The target is a DinB-like domain-containing protein: MTQHIFEFIINSRKGFLRLIDDLSLEELNQIPDGFNNNIFWNFSHIVVSTQTLSYVRTGIRADTSGVKYNEDYKKDTKPTRTVTQEEVYEFKTLALSTIEQIQSDYDKGIFNTITPYSTATYGSEMNTIEEVLIATLSHDNLHWGYAQAQRRVIKNIK

The starting nanobody, numbered sequentially along its chain: EVQLVESGGGVVQPGGSLRLSCAASGSISRFGTMAWYRQAPGKQRELVALITSSGLTFSADSVKGRFTISRVNAKDTVYLQMNSLRPEDTALYYCYMIAREVAGQVHYWGQGTLVTVSS

Computed backbone of the complex, before any changes:
Amino acid sequence: MTQHIFEFIINSRKGFLRLIDDLSLEELNQIPDGFNNNIFWNFSHIVVSTQTLSYVRTGIRADTSGVKYNEDYKKDTKPTRTVTQEEVYEFKTLALSTIEQIQSDYDKGIFNTITPYSTATYGSEMNTIEEVLIATLSHDNLHWGYAQAQRRVIKNIK
Amino acid sequence: EVQLVESGGGVVQPGGSLRLSCAASGSISRFGTMAWYRQAPGKQRELVALITSSGLTFSADSVKGRFTISRVNAKDTVYLQMNSLRPEDTALYYCYMIAREVAGQVHYWGQGTLVTVSS
């Protein structure tokens, strides 16, 4: 069960990474008509959110100080600057390594006891890291689907 | 201080093969995700392939099936096996790494190794 959850999250990350890799820096920064954010924000948001959902909300880490770019991409943010090529390189490499880190810490028993919590989006209290990972998979796919819609607008696909 | 040193570039005919190496050295507790990027004249630097410390890989569609990234952790070395080379693969190839350090994520670039595919 847990091995499949990690496999699904990794496969979703690879799919989103492929979408990102197919776009120019300008396209990644573009806010399409009808949207309040851009493709790169949605990509970076899941990378940042995975870290806060697994480590901070669970009480494993005390705060978000170890989550680079959290203030730019956390819940309720939107693009306020043009993202540089260097930042894109960074997030492309973080997309898979953040999941790998969770998998490594899972195997080490780091998540054997967590602080239960819930989110407004999903409602249900999560009492185990496995439940957090299920929510993570759903969240990743939500934003990946959203970014696919944004791509259709940017590319004028009808 | 971490240093990334690429090698294995050169001139090759279309359809040929090359193997790039990137050796990482320095005082780092763990070598994280490593990647190959390339930059052709007049173009933006683009991802070719990446490999995490546990061996998860991703390759750009343009090289999928032709290029294979691998690593030997005991040697702190990442490789890019390039088969069925095409003129559009001509570029400077750069090694890139994100390290897991206490003060946040630190990233490093190599100097680049030139690959030229021409008849």
């Amino acid at each position: 069960m847990t091995q499949h959850i990690f496999e699904f999250i990794i496969n979703s990350r690879k799919g989103f990474l492929r979408l990102i890799d197919d776009l120019s820096l300008e396209e990644l920064n573009q806010i399409p008509d009808g949207f309040n954010n851009n493709i790169f924000w949605n990509f970076s948001h899941i990378v940042v959110s995975t870290q806060t959902l697994s480590y901070v909300r669970t009480g494993i880490r005390a705060d978000t100080s170890g989550v680079k770019y959290n203030e730019d991409y956390k819940k309720d943010t939107k693009p306020t600057r043009t993202v540089t090529q260097e930042e894109v390189y960074e997030f492309k490499t973080l997309a898979l390594s953040t999941i790998e880190q969770i998998q490594s810490d899972y195997d080490k028993g780091i998540f054997n006891t967590i602080t239960p919590y819930s989110t407004a989006t999903y409602g249900s209290e999560m009492n185990t890291i496995e439940e957090v990972l299920i929510a993570t998979l759903s969240h990743d796919n939500l934003h990946w689907g959203y970014a696919q819609a944004q791509r259709r607008v940017i590319k004028n696909i009808k | 201080e971490v240093q990334l040193v690429e090698s294995g570039g050169g001139v090759v005919q279309p359809g040929g093969s090359l193997r790039l190496s990137c050796a990482a050295s320095g005082s780092i507790s763990r070598f994280g995700t490593m990647a190959w990027y390339r930059q052709a004249p007049g173009k933006q630097r683009e991802l070719v392939a990446l490999i995490t410390s546990s061996g998860l890989t991703f390759s750009a569609d343009s090289v999928k099936g032709r290029f294979t990234i691998s690593r030997v952790n005991a040697k702190d070395t990442v490789y890019l096996q390039m088969n069925s080379l095409r003129p559009e693969d001509t570029a400077l190839y750069y090694c890139y790494m994100i390290a897991r350090e206490v003060a946040g994520q630190v990233h490093y670039w190599g100097q680049g190794t030139l690959v030229t595919v021409s008849s």

Every structure and every effect on binding described here is computed, not measured.

## Round 1: position 105

Q: What does leucine in place of the binder's Gln105, in CDR3, do?

A: Computed binding holds about level. Glutamine only grazes the target's Lys68, Glu90 and Leu94, while leucine settles against Leu94. That hydrophobic pairing brings no net gain, and the starting design remains the baseline.

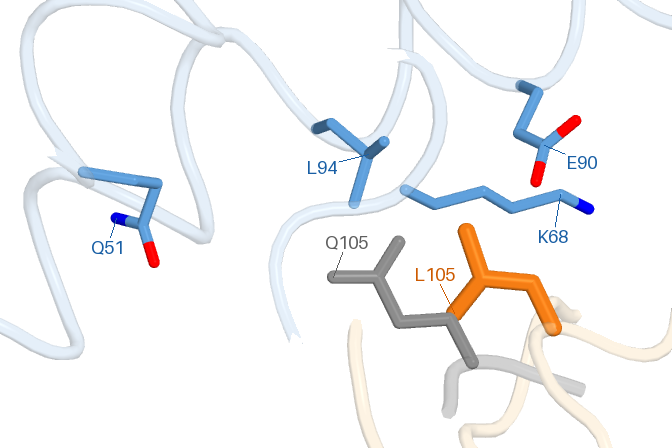
Leucine (orange) in place of Gln105 (gray), with target Lys68, Glu90 and Leu94 (blue). These views use one predicted model apiece and draw its polar contacts as dashes; the description keeps to bonds found in a majority of the models.

## Round 2: positions 50, 56, 58 and 107

Q: What about arginine in place of Leu50, phenylalanine in place of Leu56 and tyrosine in place of Phe58 in CDR2, plus phenylalanine in place of CDR3's His107?

A: Computed binding goes down sharply, and no reliable complex emerges. In the baseline, Leu56 rests on target Ile10, and Phe58 on target Leu17 and Arg18. Leu50 lies near target Leu17 and Leu96, plausibly a poor place for a long, charged arginine, but the mutations cannot be judged separately.

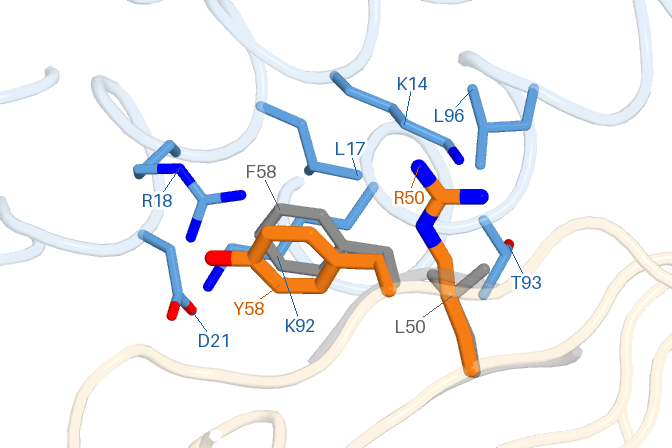
Tyrosine 58 and arginine 50, overlaid on the baseline pose near target Leu17, Arg18 and Leu96.

## Round 3: position 52

Q: How does serine in place of CDR2's Thr52 fare?

A: It comes out behind in the prediction. Both residues hydrogen-bond to the target's Glu100 and lie against it, so the contacts do not explain the loss. Threonine's extra methyl may help fill space or steady the loop.

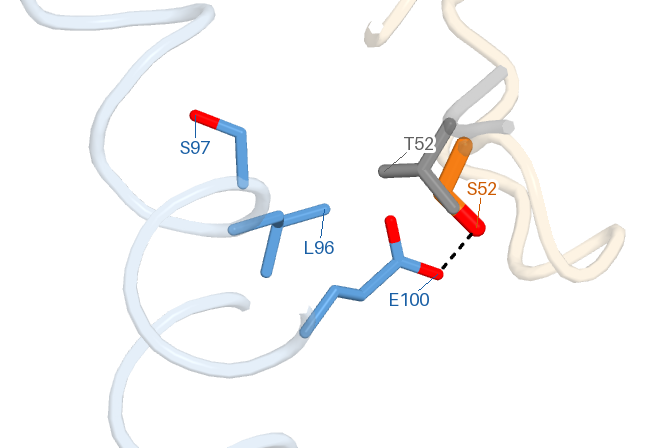
Serine in place of Thr52, with target Leu96, Ser97 and Glu100.

## Round 4: position 54

Q: What follows from lysine in place of Ser54, also in CDR2?

A: Computed binding goes up, making this the new baseline. Serine's side-chain hydrogen bond to target Glu100 disappears, while the backbone bond and the packing persist. The binder's Thr52 also gains contact with target Ser97. Charge attraction is a tempting explanation, but no salt bridge appears, and the cause is uncertain.

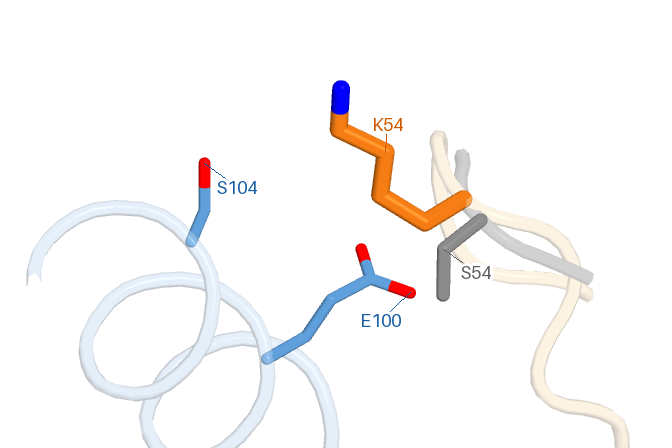
Lysine in place of Ser54, with target Glu100 and Ser104.

## Round 5: position 98

Q: And tyrosine in place of Ile98, in CDR3?

A: This variant comes out ahead in the prediction and is carried forward. In the baseline, isoleucine leans only on target Glu90. Tyrosine hydrogen-bonds to Glu90 and also covers Thr93 and Leu94, although the binder's Arg45 loses touch with target Tyr89. A broad ring seems to suit this stretch of helix.

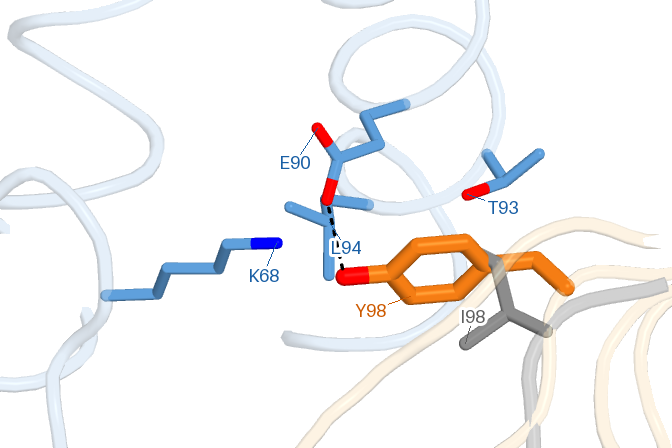
Tyrosine in place of Ile98, with target Glu90, Thr93 and Leu94.

## Round 6: position 98

Q: What does arginine in place of Tyr98 do?

A: Computed binding goes far down, leaving no dependable pose. Arginine might in principle pair with target Glu90, but the ring that covered Thr93 and Leu94 is gone. A flexible, charged chain is probably a poor substitute on that partly hydrophobic surface.

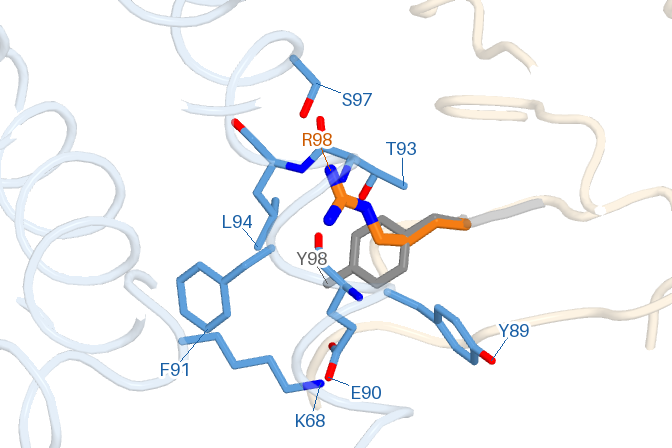
Arginine in place of Tyr98, overlaid on the baseline pose near target Glu90, Thr93 and Leu94.

## Round 7: positions 53, 56, 58 and 107

Q: What comes of alanine in place of Ser53, isoleucine in place of Leu56 and tyrosine in place of Phe58 in CDR2, with alanine in place of CDR3's His107?

A: Computed binding goes up, and all four mutations enter the baseline. Tyr58 keeps phenylalanine's packing on target Lys14, Leu17 and Arg18, reaches Asp21, and adds hydrogen bonds to Asp21 and the Arg18 backbone. Ile56 touches target Glu100 as well as Ile10. Ala53 holds Glu100 through its backbone, having no hydroxyl to offer.

Meanwhile, Ala107 gives up histidine's contacts with target Glu86 and Glu90, and the binder's Asp61 loses its salt bridge to Arg18. Tyrosine's hydroxyl is an appealing explanation for the gain, but no mutation is isolated here.

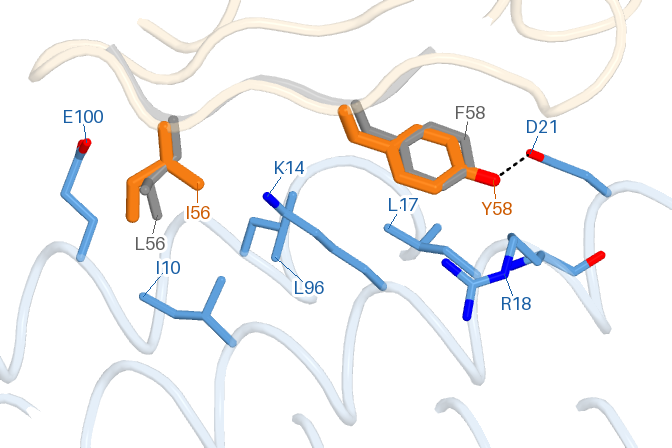
Tyrosine 58 and isoleucine 56, with target Ile10, Lys14, Leu17, Arg18, Asp21 and Glu100.

## Round 8: positions 53, 58, 96 and 98

Q: What about proline in place of Ala53 and methionine in place of Tyr58 in CDR2, with asparagine in place of Tyr96 and arginine in place of Tyr98 in CDR3?

A: The variant comes out far behind in the prediction. Proline, which has no backbone NH, loses the hydrogen bond to target Glu100. Methionine keeps contact with target Leu17 and Arg18 but lacks tyrosine's hydrogen bonds. Asn96 lets go of target Tyr89, and Arg98 of target Leu94. Salt bridges form from Arg98 to target Glu86 and from the binder's Asp61 to target Arg18, yet apparently cannot offset the combined losses.

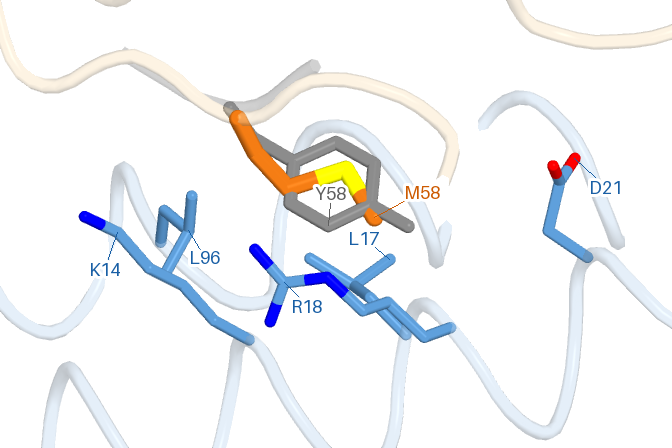
Methionine in place of Tyr58, with target Lys14, Leu17, Arg18 and Asp21.

## Round 9: positions 58, 96, 98 and 100

Q: How does arginine in place of CDR2's Tyr58 fare alongside glutamate in place of Tyr96, valine in place of Tyr98 and lysine in place of Arg100 in CDR3?

A: Computed binding goes down steeply, with no trustworthy docking. The binder's Arg100 has no lasting target contact, whereas all three tyrosines lie on target helices. Removing their rings is the likelier cause, though their shares are unknown.

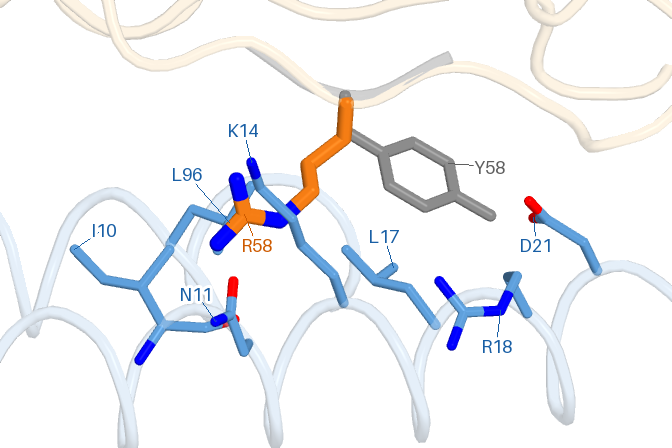
Arginine in place of Tyr58, overlaid on the baseline pose near target Lys14, Leu17, Arg18 and Asp21.

## Round 10: position 58

Q: What does arginine in place of Tyr58 do alone?

A: It too lands far behind in the prediction, without a reliable pose, so this mutation is enough to undo the modelled complex. It removes tyrosine's ring and hydroxyl, and presumably puts a positive charge beside the target's positive Lys14 and Arg18.

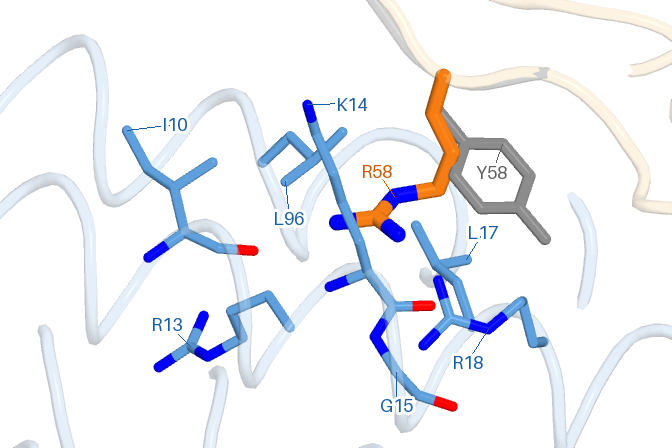
Arginine in place of Tyr58, overlaid on the baseline pose near target Lys14, Leu17 and Arg18.

## Round 11: positions 55, 57, 96 and 98

Q: What follows from lysine in place of each of Gly55 and Thr57 in CDR2, with lysine in place of Tyr96 and serine in place of Tyr98 in CDR3?

A: Computed binding goes down heavily, and the model finds no convincing placement. In the baseline, Gly55 skims target Glu100 and the Thr57 backbone bonds to target Lys14. Losing the rings that cover target Tyr89, Glu90, Thr93 and Leu94 may be responsible, but so may the added charges.

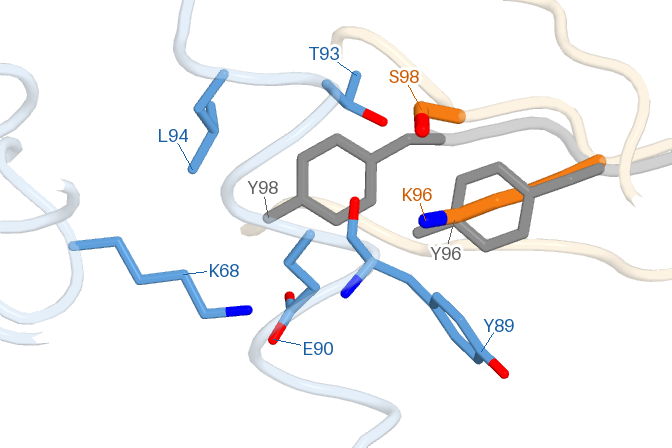
Serine 98 and lysine 96, overlaid on the baseline pose near target Tyr89, Glu90, Thr93 and Leu94.

## Round 12: position 102

Q: What about proline in place of Val102, in CDR3?

A: The prediction is essentially unchanged, and the baseline stays. Neither residue makes lasting contact with the target, and the loop seems to tolerate a stiffer backbone here.

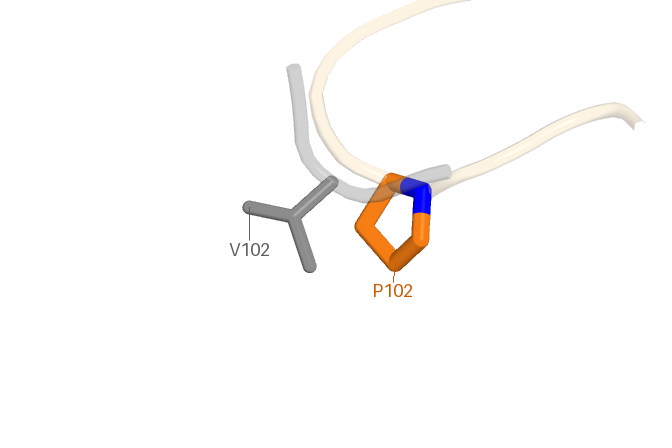
Proline in place of Val102, with no target residue close enough to be drawn.

## Round 13: position 54

Q: What does glutamate in place of CDR2's Lys54 do?

A: Computed binding stays about the same, and lysine is retained. Glutamate keeps both the backbone hydrogen bond to target Glu100 and the packing against it. Since reversing the charge matters so little, attraction is unlikely to explain round 4. A longer side chain may count for more.

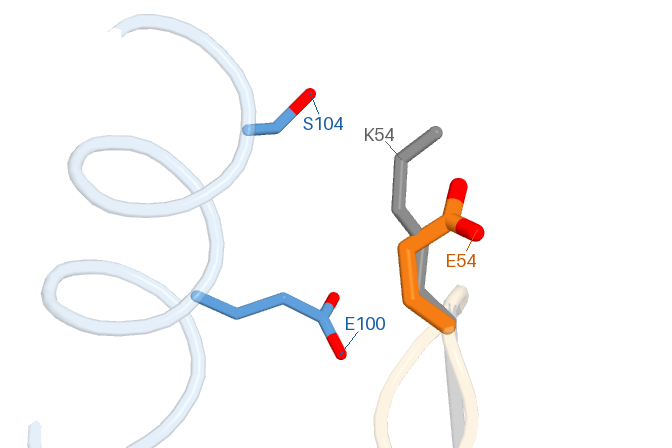
Glutamate in place of Lys54, with target Glu100 and Ser104.

## Round 14: position 53

Q: And leucine in place of CDR2's Ala53?

A: The two designs are about even in the prediction, so alanine stays. The hydrogen bond to target Glu100 comes from the backbone and survives the larger side chain. Elsewhere, the binder's Tyr98 gains a hydrogen bond to target Lys68, to no evident benefit.

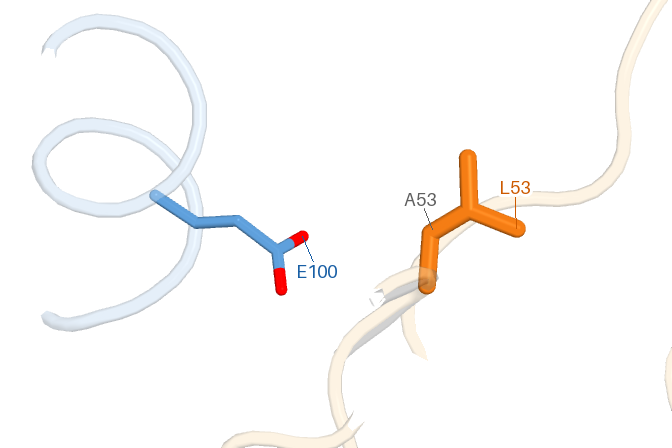
Leucine in place of Ala53, with target Glu100.

## Round 15: position 50

Q: How does phenylalanine in place of CDR2's Leu50 fare?

A: Computed binding goes down by a wide margin. Leucine only brushes target Lys92, Thr93 and Leu96, while phenylalanine presses on them, and the binder's Asp61 loses contact with target Arg18. The ring may be too bulky, propping the surfaces apart. More contact need not mean a better fit.

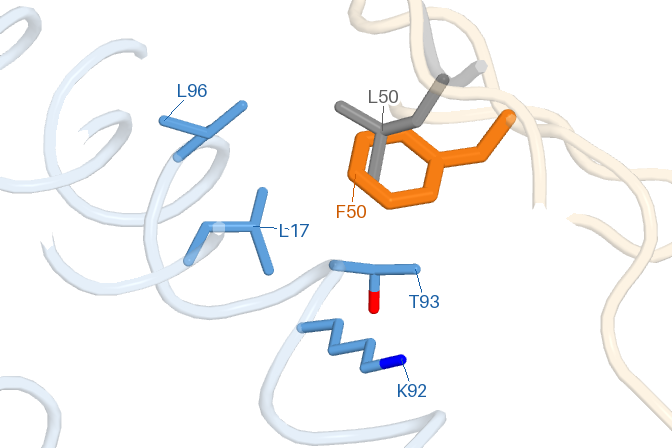
Phenylalanine in place of Leu50, with target Lys92, Thr93 and Leu96.

## Round 16: position 53

Q: What comes of serine in place of Ala53, restoring the starting residue?

A: Computed binding barely moves, and the baseline stands. The backbone bond to target Glu100 persists. This suggests that alanine contributed little to the gain in round 7.

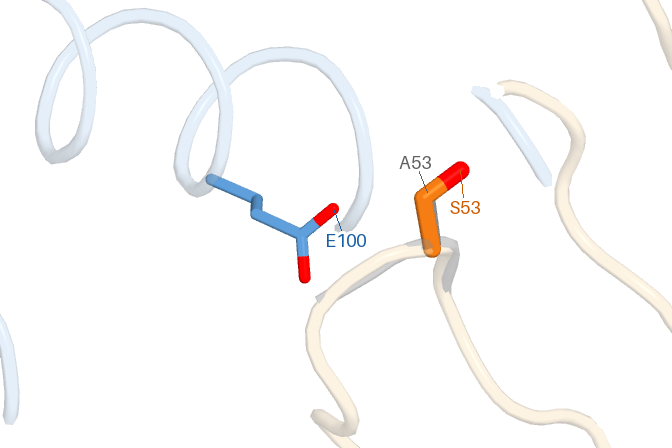
Serine in place of Ala53, with target Glu100.

## Round 17: position 98

Q: What does phenylalanine in place of CDR3's Tyr98 do?

A: It draws about level in the prediction, and tyrosine is kept. Both rings cover target Glu90, Thr93 and Leu94, and tyrosine's earlier hydrogen bond to Glu90 is already absent from this baseline. The ring, more than the hydroxyl, appears to be what matters.

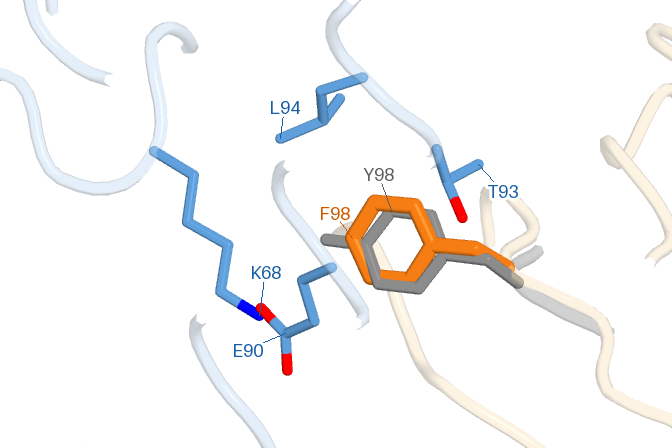
Phenylalanine in place of Tyr98, with target Glu90, Thr93 and Leu94.

## Round 18: positions 33, 52, 53 and 55

Q: What about histidine in place of CDR1's Thr33, with phenylalanine in place of Thr52, tyrosine in place of Ala53 and asparagine in place of Gly55 in CDR2?

A: The variant comes out behind in the prediction. His33 adds target Ser97 to its Thr93 contact, Tyr53 leans on target Glu100, and the binder's Lys54 forms a salt bridge with target Asp107. However, Phe52 shifts toward Thr93 and Ser97 and loses threonine's hydrogen bond to Glu100. Asn55 makes no lasting contact, and the binder's Ile56 leaves target Ile10. The added bulk may displace CDR2, though no single mutation can be blamed.

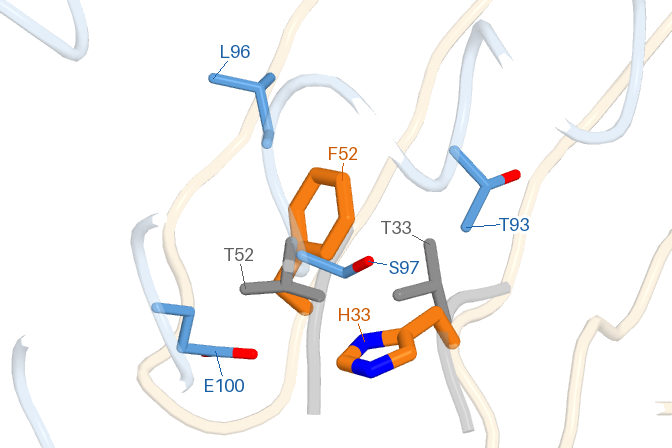
Phenylalanine 52 and histidine 33, with target Thr93, Leu96, Ser97 and Glu100.

## What this target wants

The best design is the baseline from round 7, which comes out far ahead of the start in the prediction. It carries Ala53, Lys54, Ile56, Tyr58, Tyr98 and Ala107.

Its sequence: EVQLVESGGGVVQPGGSLRLSCAASGSISRFGTMAWYRQAPGKQRELVALITAKGITYSADSVKGRFTISRVNAKDTVYLQMNSLRPEDTALYYCYMYAREVAGQVAYWGQGTLVTVSS

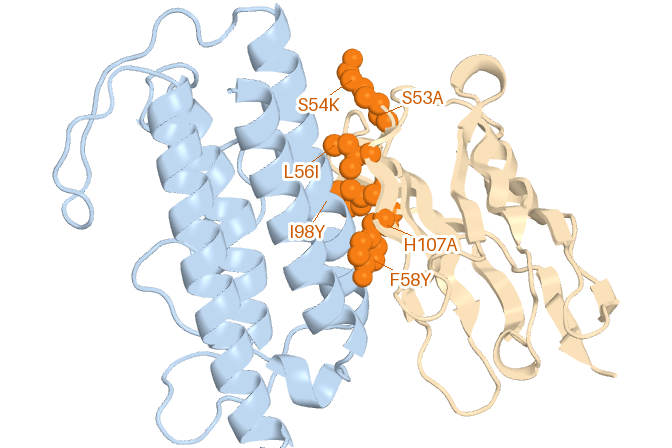
The whole final complex, with the target pale blue, the binder pale orange and the mutated side chains as orange spheres.

The predictions favor aromatic rings laid on the target's helices. Binder position 98 takes tyrosine or phenylalanine over target Glu90, Thr93 and Leu94. Tyrosine at 58 fits against target Lys14, Leu17 and Arg18, its hydroxyl reaching Asp21. The binder's Tyr37, Tyr96 and Trp109 surround target Tyr89, though none is tested alone.

Around target Glu100, the predictions favor threonine at binder position 52 and backbone hydrogen bonds from 53 and 54. Alanine, serine or leucine serves at 53, and a long side chain of either charge at 54. They argue against arginine at 58 or 98, phenylalanine in place of Leu50 and, less certainly, proline at 53.